# Changing a minibinder against tubulin polymerization promoting protein

Target, tubulin polymerization promoting protein from Clupeocephala (possibly a single domain): MLYFSLLTALEEAFRRFAIHGDTRATGKEMHGKNWSKLCKDCGVIDGKSITLTDVDIVFSKVKKKSARNITYDEFKTALAELARKKYKDKTGEERLRN

Starting binder, 81 residues: DENEEEEERNDAFAIRLFLMMLEAEESGDYEKFVEDFKKMIKKVKSPELDRELSAALVAFLRDQGQEELAREFEEYLRERQ

The site was largely helical. Binder helix 1 lay across a hydrophobic patch that included target L10, F17, L38, F75 and L79, with charged residues around its rim. Binder helix 3 met target Y3 and L6.

All structures and outcomes here were computed rather than measured, so real binding may differ. Each round was compared with the template, the best design up to that point.

## Round 1: E23V

E23V was predicted to leave binding about unchanged. In helix 1, the glutamate had packed against target A83 and K86 and formed a salt bridge with the lysine. Valine kept only A83, suggesting that this ion pair was dispensable. The template stayed.

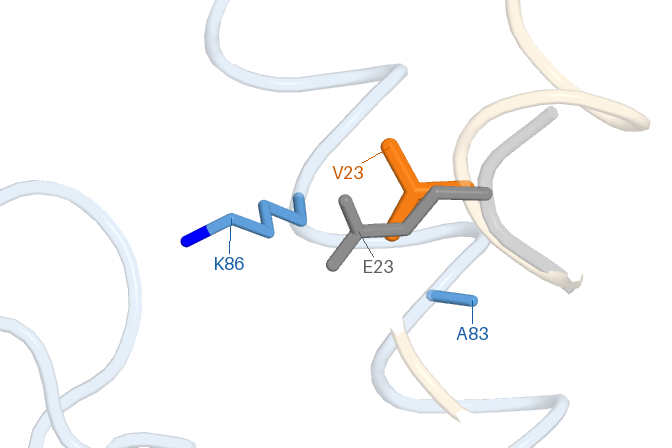
E23V beside target A83 and K86, with the old side chain gray, the new one orange and target residues blue. Each close-up shows one of several predicted models, with close polar atoms joined by dashes; the discussion ignores those that don't recur across predictions.

## Round 2: A59S

Against the template, A59S was logged as equivalent in the predictions and set aside. This small helix 3 residue moved from target Y3 to L2. Elsewhere, binder E7 lost its salt bridge to target R16 and binder D11 stopped packing there, at no evident cost.

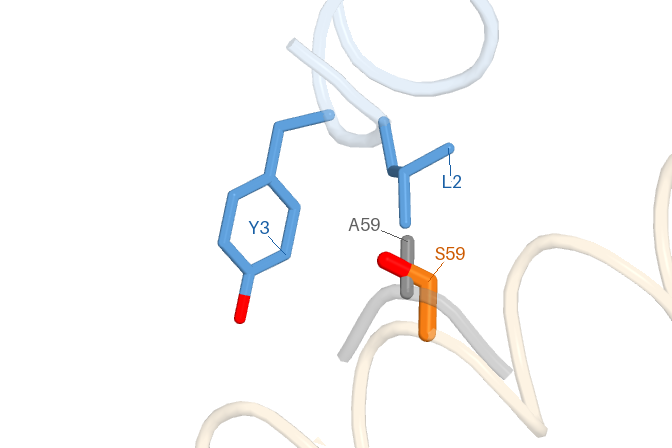
A59S with target L2 and Y3.

## Round 3: I15V

I15V kept predicted affinity about level and was not adopted. Isoleucine sat among target L10, A13, F17, L38, C42 and F75. The shorter valine gave up A13 and F17 but met L79, while binder A14 gained target A9, plausibly an even trade.

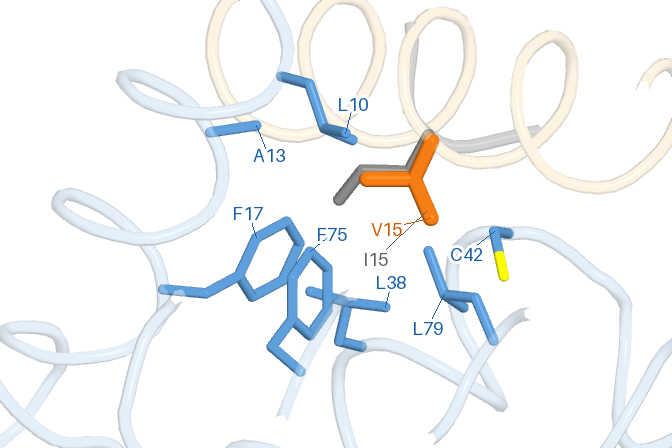
I15V among target L10, A13, F17, L38, C42, F75 and L79.

## Round 4: E8H

Following E8H, the complex was predicted to be more stable. Near the start of helix 1, glutamate had hydrogen-bonded to target H20. Histidine instead packed against target F17 and hydrogen-bonded to D41. Its ring probably suited a spot with both an aromatic and an acidic neighbor. H8 entered the template.

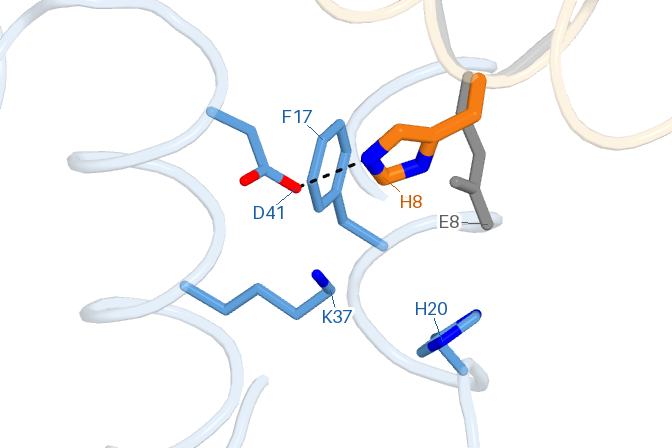
E8H near target F17, H20, K37 and D41.

## Round 5: A14V

A14V was predicted to strengthen binding. Alanine had only grazed target L6 and L10, whereas valine packed against A9 and L10. The two extra methyl groups likely filled spare room between binder helix 1 and the target's first helix. V14 was carried forward.

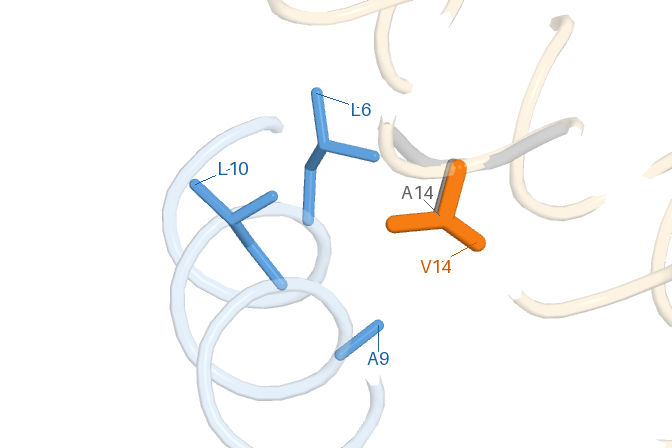
A14V facing target L6, A9 and L10.

## Round 6: A59S

Retried on the updated template, A59S again came out equivalent in the predictions. Alanine had rested on target Y3, while serine just brushed M1 and Y3, so that packing seemed to matter little. The template stayed.

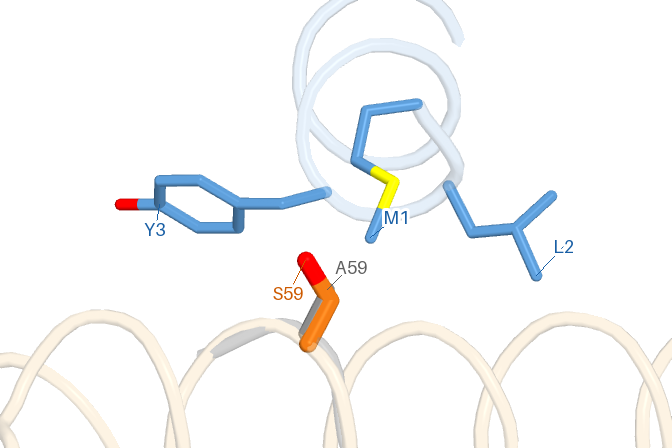
A59S near target M1, L2 and Y3.

## Round 7: E7D+F18Y+L19I

E7D+F18Y+L19I left expected affinity about where it was, and none was kept. The shorter D7 lost the packing and salt bridge with target R16. Y18 retained target L10 and L79 but exchanged L7 for K76. I19 retained L79 and exchanged A83 for V44. Binder I15 also lost target F75. Gains and losses may have cancelled, but could not be separated.

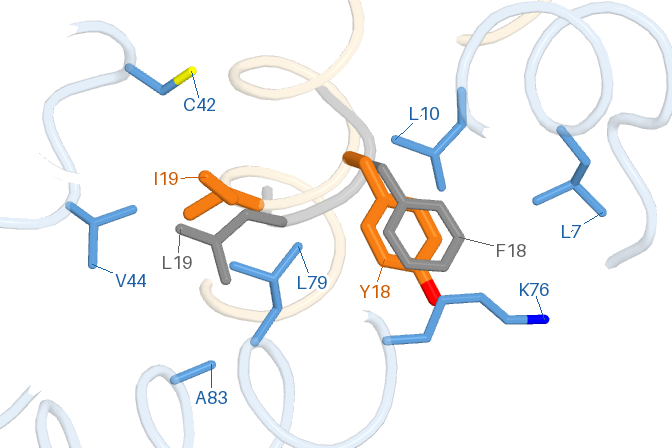
F18Y+L19I with target L7, L10, C42, V44, K76, L79 and A83.

## Round 8: R16D

Following R16D, the modelled complex was less stable, so the template kept its arginine. That helix 1 residue had been close to the like charge of target K86, yet aspartate formed no salt bridge there and made only glancing contact with target C42. Binder I15 gained target L79.

The contacts did not clearly explain the loss. In the starting design, arginine had hydrogen-bonded to the backbone of target C42, and a short acid may have been poorly suited to that edge.

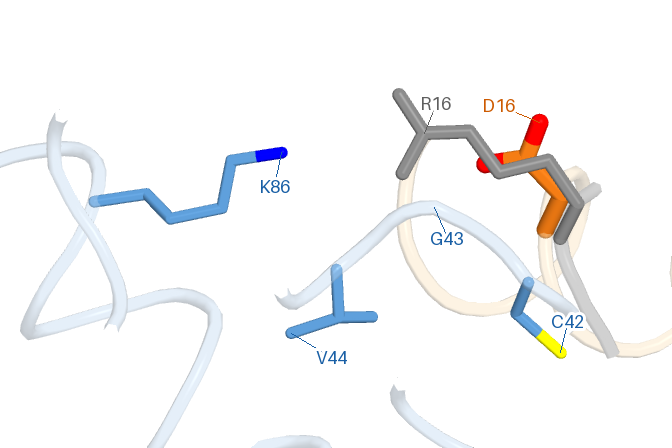
R16D near target C42, G43, V44 and K86.

## Round 9: F18I+A55V+A59R

F18I+A55V+A59R was predicted to leave binding much the same and was set aside. I18 kept target L10 and gained L6, but lost L7 and L79. V55 packed against target L2 as alanine had, while R59 only skimmed M1 and Y3. Binder I15 lost target L10, and binder L22 lost A80. The contacts did not show why this thinner packing was tolerated.

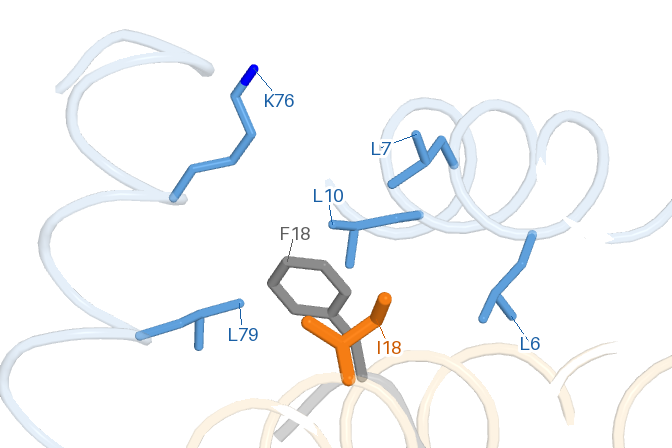
F18I with target L6, L7, L10, K76 and L79.

## Round 10: F18Y+L19Y+A59S

Against the template, F18Y+L19Y+A59S was logged as a predicted improvement, and all three were carried forward. Y18 kept target L7, L10 and L79 and added K76. Y19 kept target L79 and A83 and added V44 and L82. S59 stayed against target Y3, and binder E23 shifted from target A83 to Y87.

Broader coverage of the hydrophobic patch plausibly helped, although this round could not assign the gain to one change.

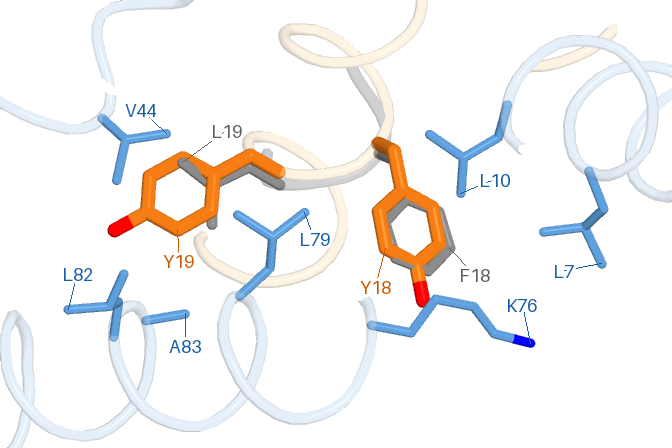
F18Y+L19Y against target L7, L10, V44, K76, L79, L82 and A83.

## Round 11: E52R

E52R kept computed affinity about level and was not adopted. The helix 3 glutamate had lain loosely beside target S5, L6 and A9. Arginine hydrogen-bonded to S5, including its backbone, but such bonds may have done little more than replace those to water.

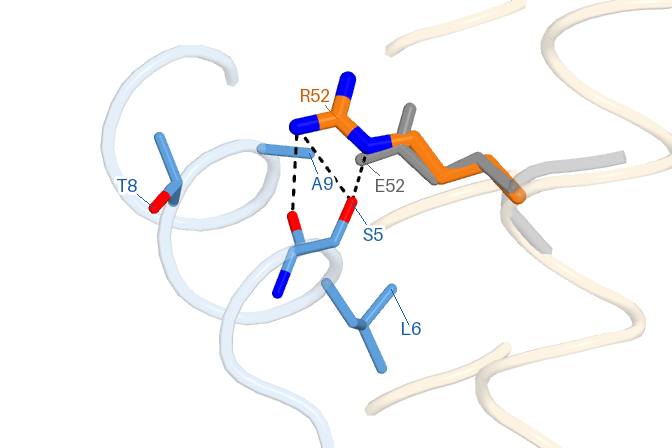
E52R near target S5, L6, T8 and A9.

## Round 12: E52L

Following E52L, the complex was expected to be about equally stable. Leucine turned glutamate's loose contact into packing against target S5 and L6, and binder S59 gained target L2. However, binder M21 lost target Y3 and binder A55 lost L2, perhaps offsetting this. E52 stayed.

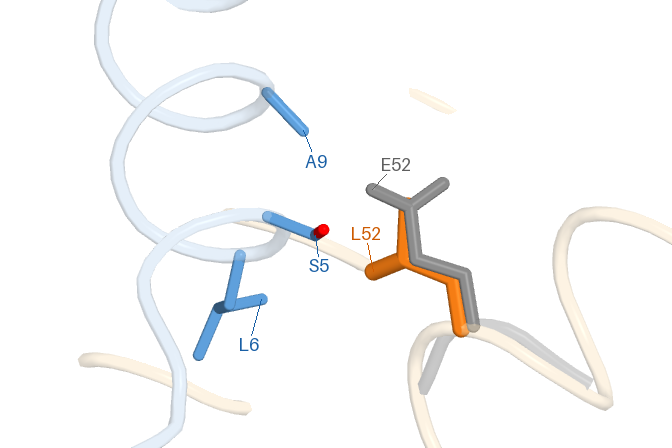
E52L beside target S5, L6 and A9.

## Round 13: Y18F

The reversion Y18F was predicted to leave binding about unchanged, so Y18 remained. Phenylalanine kept target L10, K76 and L79 and exchanged L7 for L2. Binder M21 and A55 again lost target Y3 and L2, respectively.

The hydroxyl at position 18 thus seemed unnecessary. Since A59S had also been neutral alone, L19Y was the likeliest source of the round 10 gain, though it was never tested by itself.

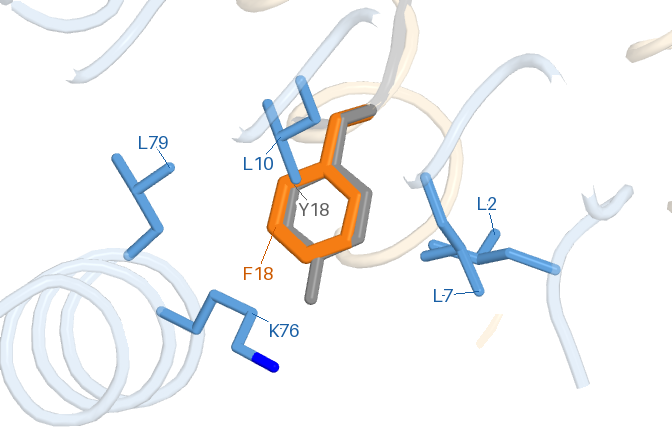
Y18F among target L2, L7, L10, K76 and L79.

## Round 14: E52Q

E52Q was logged as equivalent to the template in the predictions and set aside. Glutamine replaced glutamate's faint contacts with a hydrogen bond to the backbone of target S5. With acidic, basic, hydrophobic and neutral polar residues faring alike, position 52 appeared peripheral.

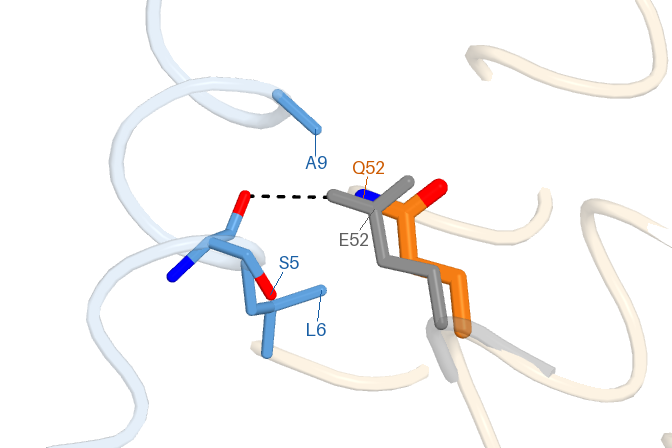
E52Q near target S5, L6 and A9.

## Round 15: E26W

E26W held predicted affinity roughly steady and was not kept. Late in helix 1, tryptophan packed against the same target residues as glutamate: A83, R84 and Y87. The large ring found no new packing partner, and binder E23 lost target Y87.

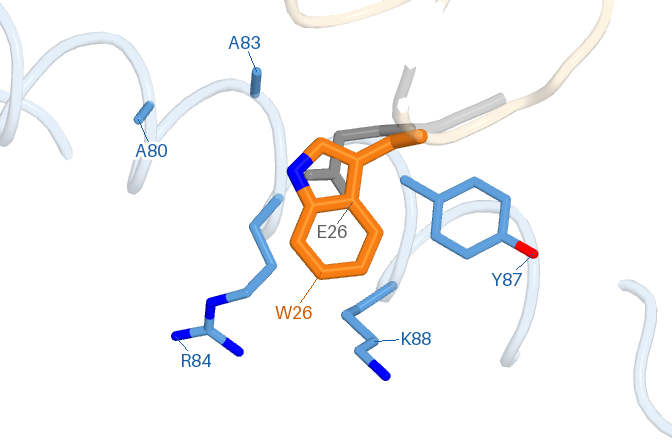
E26W with target A80, A83, R84, Y87 and K88.

## Round 16: A55G

Following A55G, the modelled complex was about as stable as before. Removing the methyl group ended this helix 3 residue's packing against target L2, suggesting that the contact contributed little. The template kept alanine.

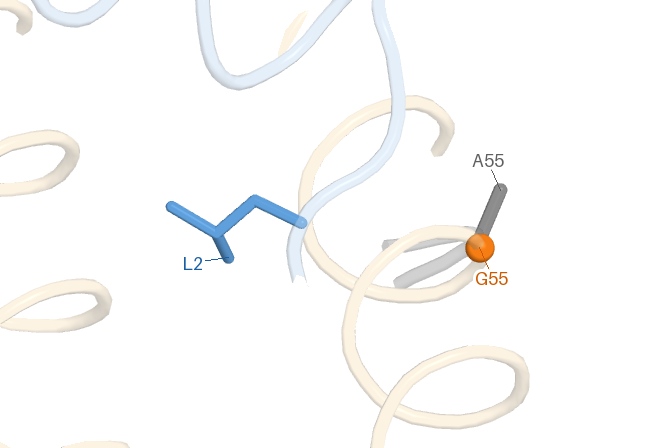
A55G beside target L2.

## Round 17: S27T

S27T was predicted to leave binding essentially unchanged and was not adopted. Threonine rested against target Y87 as serine had. Binder E26 gained a salt bridge to target R95, while binder Y18 lost target L7 and binder A55 lost L2, possibly balancing it.

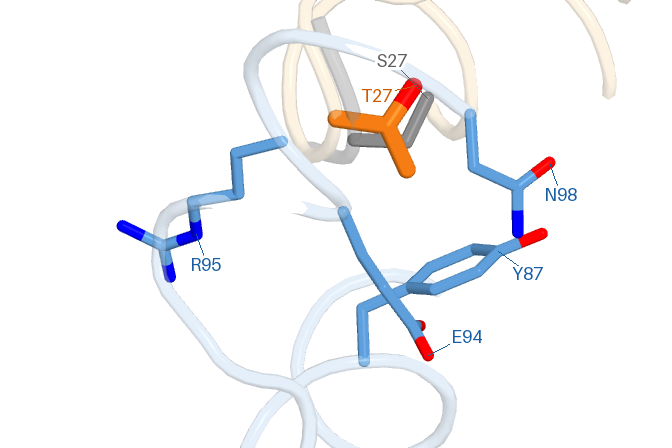
S27T with target Y87, E94, R95 and N98.

## The best design

The round 10 template, E8H+A14V+F18Y+L19Y+A59S, was the best overall. It was predicted to bind far better than the starting design, with a confidently modelled interface.

Final binder: DENEEEEHRNDAFVIRLYYMMLEAEESGDYEKFVEDFKKMIKKVKSPELDRELSAALVSFLRDQGQEELAREFEEYLRERQ

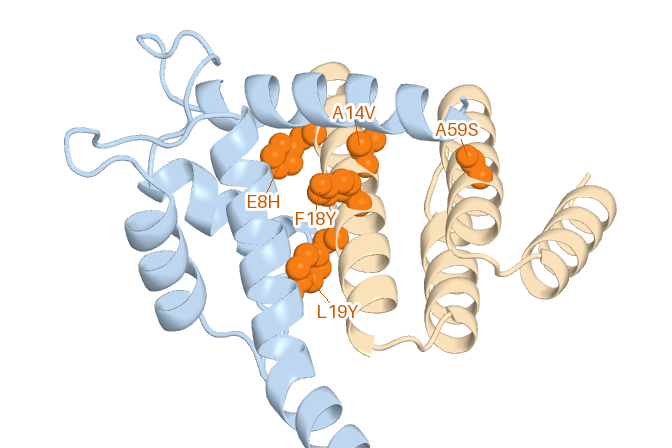
The whole final complex, with the target pale blue, the binder pale orange and side chains that differ from the start as orange spheres.

## What this target wants

The predictions favored a binder whose helix 1 covered the hydrophobic patch closely. They favored valine over alanine at binder 14, against target A9 and L10, and accepted isoleucine or valine at 15, against target L38, C42 and F75. Either aromatic residue served at 18. Tyrosine at 19, spanning target V44, L79, L82 and A83, belonged to a favored combination. Binder L17, M21 and L22 completed the packing but were never varied.

At the rim, the predictions favored histidine at binder 8, between target F17 and D41, and arginine at 16, which hydrogen-bonded to the backbone of target G43 in the final model. Aspartate at 16 was the one change to avoid. Binder D11 formed a salt bridge with target R16, though its importance was not tested directly.

The changes tried at binder 23, 26, 27, 52, 55 and 59 brought no predicted gain on their own, so extra bulk or hydrogen bonds at those edges appeared less useful than close packing over the patch.